Researcher: How does a small helical binder grip a surface where exposed nonpolar side chains and backbone groups lie among charged residues? The target is a bacterial acetyltransferase, from the group that includes N-acetylases of ribosomal proteins.

Target sequence: MNTSEQPGPHERPSTGPAAALAQRISARIPVLKTARLWLRAPRITDFQIYARIACSQRAQFMNGPMTREEAWDDFARTCSTWLWRGHGAWVMEGKGDGAPLGLVVLGFEPGNQDPELGIALIQAAEGQGLALEAARAARDYAFGALEFPRLVSYVSPGNTRSIALMERLGAQREPALLEGSLVYRHMPPTKQGANSATVKRGTGAQSSCSQLDS

Starting minibinder: SLEEEIEETQQQYLQVNYALREVQADFNGDGTISDEEYDKTVQKFNEQMDKLLERLEELEEQQ

In silico complex, binder last:
Amino acid sequence: MNTSEQPGPHERPSTGPAAALAQRISARIPVLKTARLWLRAPRITDFQIYARIACSQRAQFMNGPMTREEAWDDFARTCSTWLWRGHGAWVMEGKGDGAPLGLVVLGFEPGNQDPELGIALIQAAEGQGLALEAARAARDYAFGALEFPRLVSYVSPGNTRSIALMERLGAQREPALLEGSLVYRHMPPTKQGANSATVKRGTGAQSSCSQLDS
Amino acid sequence: SLEEEIEETQQQYLQVNYALREVQADFNGDGTISDEEYDKTVQKFNEQMDKLLERLEELEEQQ
């Protein structure tokens, strides 16, 4: 049973000099590497992966399920932030087989108060720690290379998978909701380090030192 | 055999893809090559990968 509309010609790559220009522009988007993934620039043909996610019932926490036309508009807008803001969507590509597995996004949508880290995986890629792996890389890039002062994720309260992901990332849940969503603030590195590792302390009352744990 | 040709073509695609991604990741951090040289290298790898995908489509149609 087909649950989405059929592809249109706008989903095919351009050819000739136009394609060459698109490739040169796209080549400026950074590529990040992790143990198992490349985070690479989206290509127009990656819309098929986005549509599998956005048009499915699993998209309930990303304003879905969408029609294919709505998914195209959302995909195009999400990818365009590279042009306007210098950050945007990466495709998560498996090193072992070159397969696209999902997207990781540093976005900024209407209604957001800060840049947002978001992740969407195809179902077959879930449960393998890939979302955490990609999210760490994108977060570290945002705070490092892009020098973001703040980065958040907005999570529906019923989205237990995303809540667990935020906690594993060490994000701090803020006390107020934004339009019904939980707000998780990601932690930038500090001069003392990013976590509350136990430090060796003098005996007695000294208390303020911390030491990274792992 | 047809299965062997498909597997070989898939392996070639994966090797070229890995090389491309390494070049792209290194350009982000180091910049040891010029923008123009980087652009030409990326274009060359993408052309190789496109040809390999076309070949895979042809082979899979013969199954």

Modeller: The structures and binding changes discussed here are computational predictions, not observations. The binder's first helix crosses the target's V31 and W38, among the charges of K33, R40 and E93. Its second helix meets a target helix at A27 and R28. Each design is compared with the baseline, the best so far.

Researcher: What about R21L+A25R+D50N? In the first helix, R21 lies against target W38 and R40 and forms a salt bridge with E93, while A25 grazes V31, K33 and W38. In the second, D50 brushes target R43.

Modeller: Predicted binding is about the same, so the baseline stays. The binder shifts: L21 meets target V31, W38 and R40, R25 meets V31, K33 and W38, and N50 has no stable partner. New hydrogen bonds from binder N17 and Y18 may help offset the lost salt bridge.

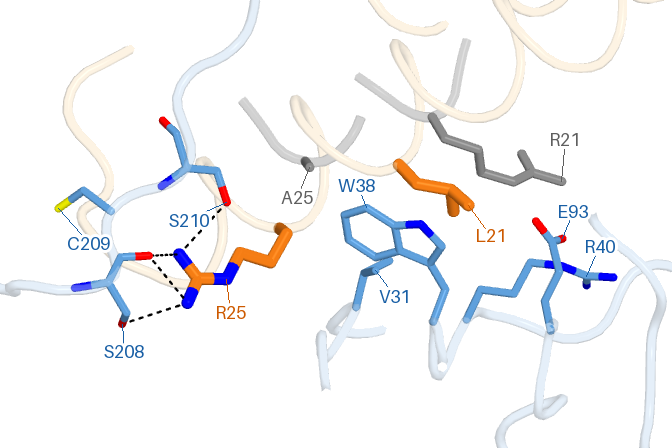
R21L+A25R near target V31, W38, R40 and E93, with old side chains gray, new ones orange and target residues blue. The close-ups each come from a single predicted structure, whose polar contacts are dashed; the text goes by what most predictions agree on, which may be fewer bonds.

Researcher: And N28H? This first-helix asparagine touches target P30 and hydrogen-bonds to the backbone of V31.

Modeller: The calculation favors it, and it becomes the baseline. In a shifted pose, H28 hydrogen-bonds to the backbone of target A27 and I29 and rests against R28, I29 and P30. The ring probably suits this spot by combining polar nitrogens with a flat packing surface.

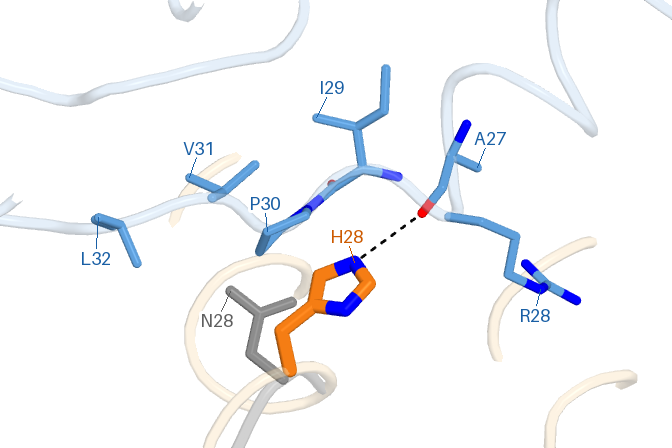
N28H beside target A27, R28, I29, P30 and V31.

Researcher: V42, in the second helix, only skims target Q23 and A27. What does V42A do?

Modeller: Predicted binding is weaker. A42 makes no lasting contact, and binder N46 loses its hydrogen bond to target Q23. Valine's bulk may help seat this part of the helix.

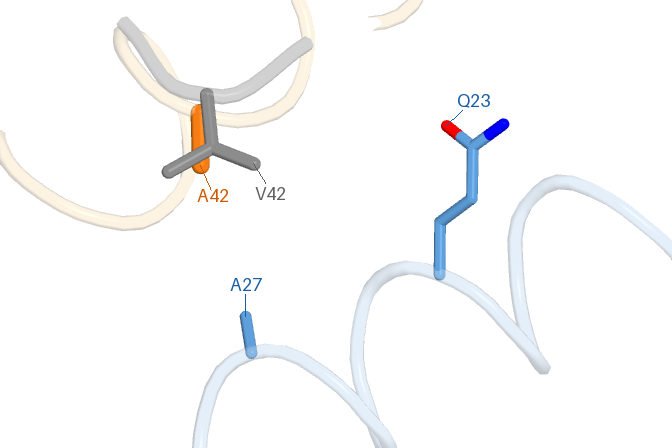
V42A with target Q23 and A27.

Researcher: How does E22L fare? This first-helix glutamate pairs with target K33 and lies against W38.

Modeller: It is predicted to be harmful. Leucine keeps the tryptophan contact but cannot form the salt bridge, which is the likely cost.

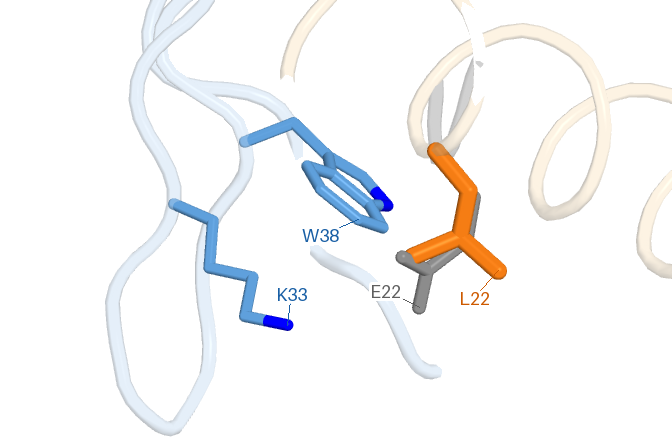
E22L with target K33 and W38.

Researcher: Consider H28E+D39Y+V42E. H28 holds the target backbone, second-helix D39 pairs with target R28, and V42 skims Q23 and A27.

Modeller: This design is disfavored by the calculation. The binder moves, and E28 meets target P30 and Y141, hydrogen-bonding to the latter. Y39 touches target A27 and R28, E42 touches A27, and binder D35 takes over the salt bridge. Losing the hydrogen bonds of binder H28 and N46 may outweigh those gains, though no single replacement can be blamed.

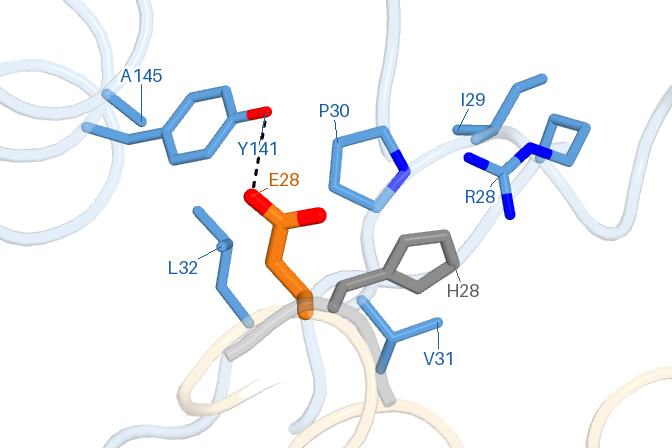
H28E among target R28, I29, P30 and Y141.

Researcher: What of L14K+E22A+Y38W? First-helix L14 rests on target G96 and D97, E22 pairs with K33, and the binder's second-helix Y38 touches A27 and hydrogen-bonds to its backbone.

Modeller: Predicted binding is far weaker. K14 retains only target D97, A22 loses the salt bridge, and the new tryptophan keeps the hydrogen bond without the packing. The pose changes and binder H28 loses its backbone bonds, so the damage seems spread across the interface.

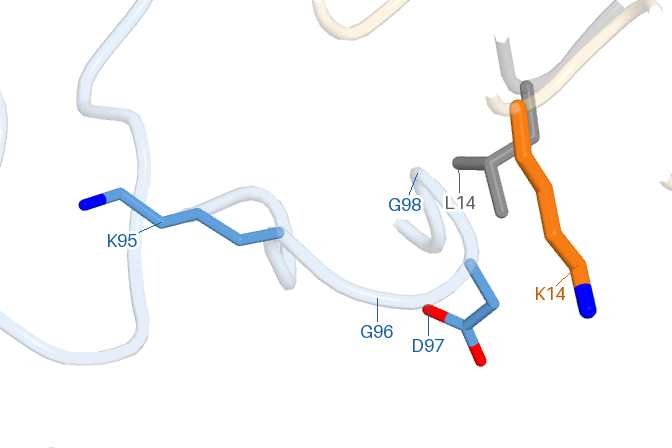
L14K beside target K95, G96, D97 and G98.

Researcher: Q24, in the first helix, sits against target V31. What happens with Q24H?

Modeller: The calculation strongly disfavors it. Histidine still touches V31, while binder L14 loses target G96. These contacts do not explain so large an effect.

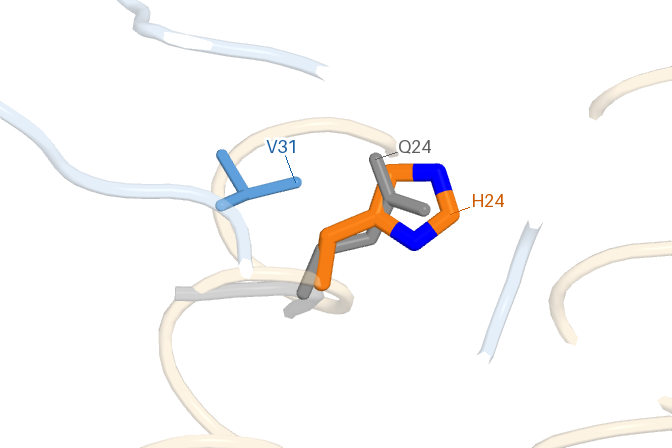
Q24H with target V31.

Researcher: And R21V? The arginine touches target W38 and pairs with E93, but lies near the like charges of R40 and R43.

Modeller: It is predicted to be harmful. Valine still meets target W38 and R40, but the binder shifts, losing the salt bridges to E93 and K33 and the contacts of its own L14. Relief from repulsion and a new hydrogen bond to target R43 apparently do not compensate.

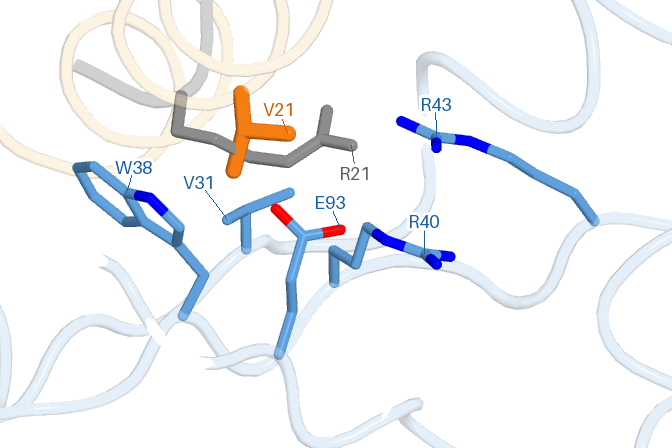
R21V among target W38, R40, R43 and E93.

Researcher: What does Q24R do at the glutamine touching target V31?

Modeller: Predicted binding is much weaker. The binder cannot be placed reliably, so its new contacts are unknown. A long, charged side chain may fit poorly here.

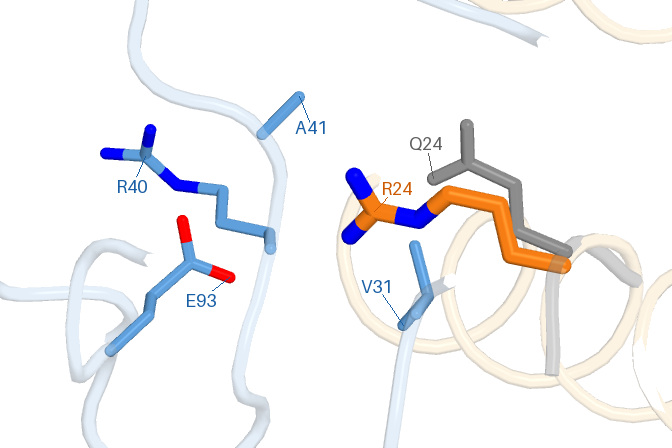
Q24R laid onto the earlier design's pose, with target V31, R40, A41 and E93.

Researcher: How about Q24R+A25G+Q43K? Q24 touches target V31, A25 grazes V31, K33 and W38, and second-helix Q43 brushes Q23.

Modeller: This is strongly disfavored by the calculation, with no dependable arrangement of the complex. Glycine may loosen the helix, but Q24R alone already produces a large loss.

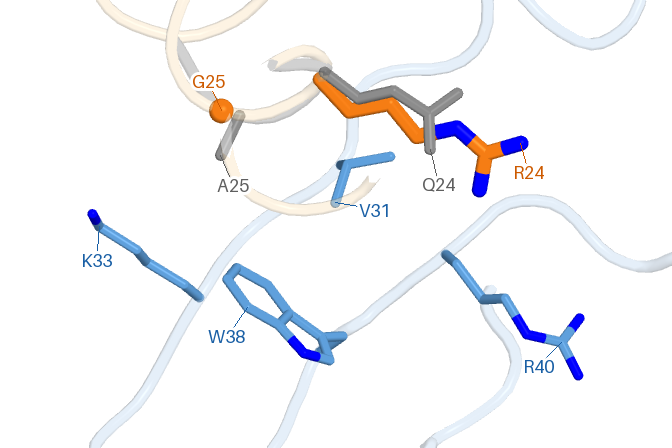
Q24R+A25G laid onto the earlier design's pose, with target V31, K33, W38 and R40.

Researcher: Take E22M+A25W+D39Y. The two acids pair with target K33 and R28 respectively, and A25 has only its glancing contacts.

Modeller: The combination is predicted to be harmless but no improvement, so it is not kept. M22 touches target W38, W25 covers L32, K33 and W38, and Y39 meets R24, A27 and R28. In the shifted pose, binder D35 and E36 pair with target R28 and R24. Added packing and new salt bridges plausibly balance the lost pairs.

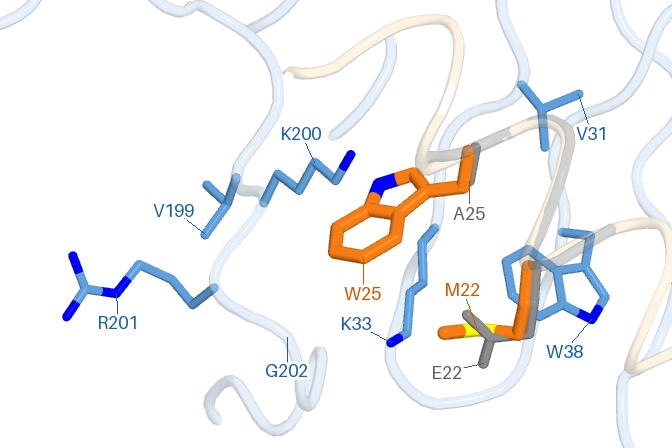
A25W+E22M near target V31, K33 and W38.

Researcher: What about Y18R+Q24N+D26S, all in the first helix? Y18 rests on target W38, Q24 on V31, and D26 just reaches K33.

Modeller: It is predicted to be very harmful, and no trustworthy pose emerges. Replacing Q24 is a suspect again, but its effect cannot be separated from the other replacements.

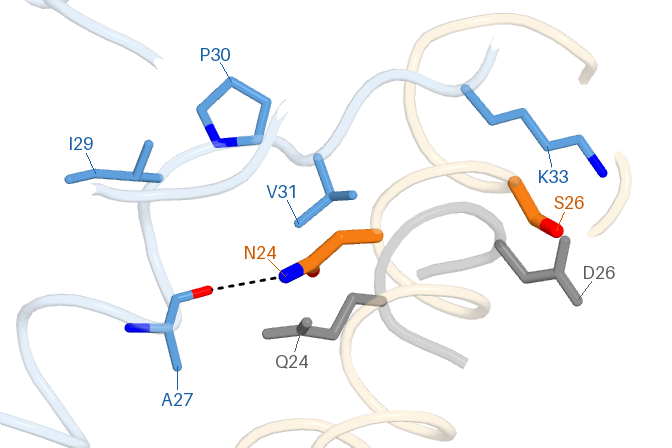
Q24N+D26S near target P30, V31 and K33.

Researcher: And Y13W+A25V+D35V? First-helix Y13 brushes target R43, A25 grazes V31, K33 and W38, and second-helix D35 skims R28.

Modeller: Predicted binding is stronger, making this the baseline. W13 lies against target G98, V25 settles onto V31, K33 and W38, and V35 still only skims R28. Fuller nonpolar packing is a likely reason, though no replacement is isolated.

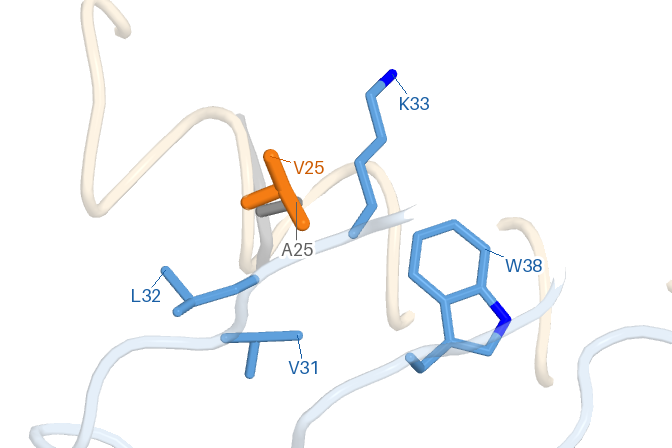
A25V with target V31, L32, K33 and W38.

Researcher: What does L2I+G29E+K40A do? These sit in the binder's first helix, loop and second helix respectively, none in regular contact with the target.

Modeller: Predicted binding is essentially unchanged, and the baseline stays. The new residues also find no stable partners, which probably explains it.

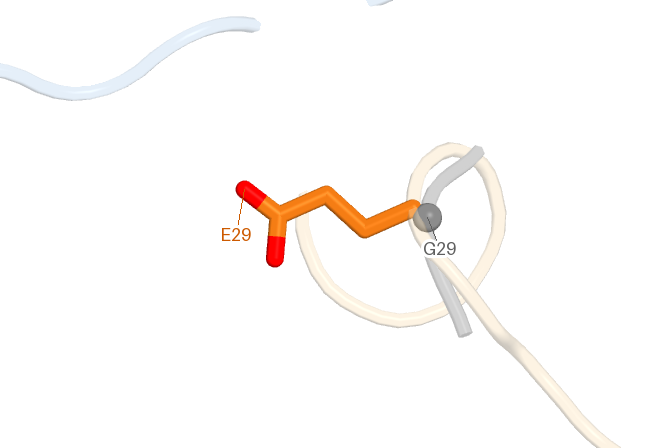
G29E, with no target residue close enough to be drawn.

Researcher: And F45L, at a second-helix position without lasting target contact?

Modeller: It is predicted to be harmless, with no gain, and is not carried forward. Leucine likewise stays out of the interface.

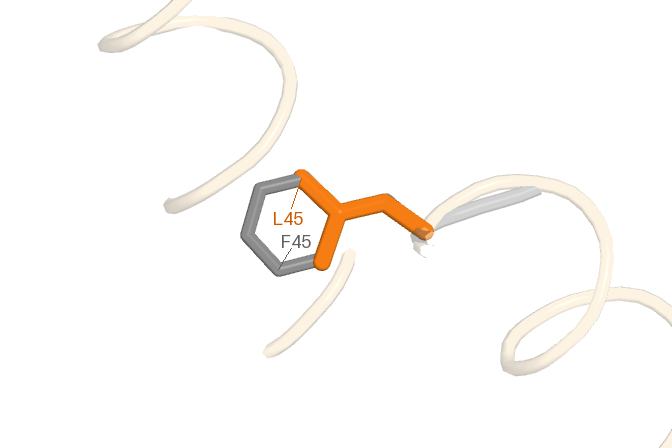
F45L, with no target residue near enough to show.

Researcher: Which design is best overall?

Modeller: The one carrying Y13W+A25V+N28H+D35V. Its predicted binding is far stronger than the starting design's, and its interface is modelled with confidence.

Final sequence: SLEEEIEETQQQWLQVNYALREVQVDFHGDGTISVEEYDKTVQKFNEQMDKLLERLEELEEQQ

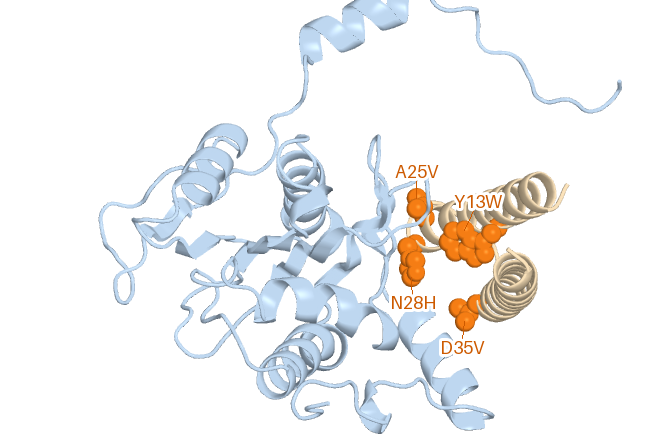
The whole final complex, with the target pale blue, the binder pale orange and side chains that differ from the start as orange spheres.

Researcher: What does this target want from a binder?

Modeller: The predictions favor nonpolar packing bordered by matched polar groups. On the first helix, aromatic Y18 and compact V25 cover target W38, with V25 also reaching V31, while hydrophobic W13 and L14 meet the loop from G96 to G98. Binder N17 and positive R21 engage target E93, negative E22 pairs with K33, and histidine at 28 bonds to exposed backbone. On the second helix, Y38 and N46 hydrogen-bond to target A27 and Q23, and D39 pairs with R28.

They also favor keeping glutamine at binder position 24, since every design replacing it fares far worse. They argue against shrinking V42 to alanine, and against giving up the salt bridges of R21 or E22, a loss tolerated only in combinations that include a large residue at position 25. Replacements away from the interface bring no predicted gain.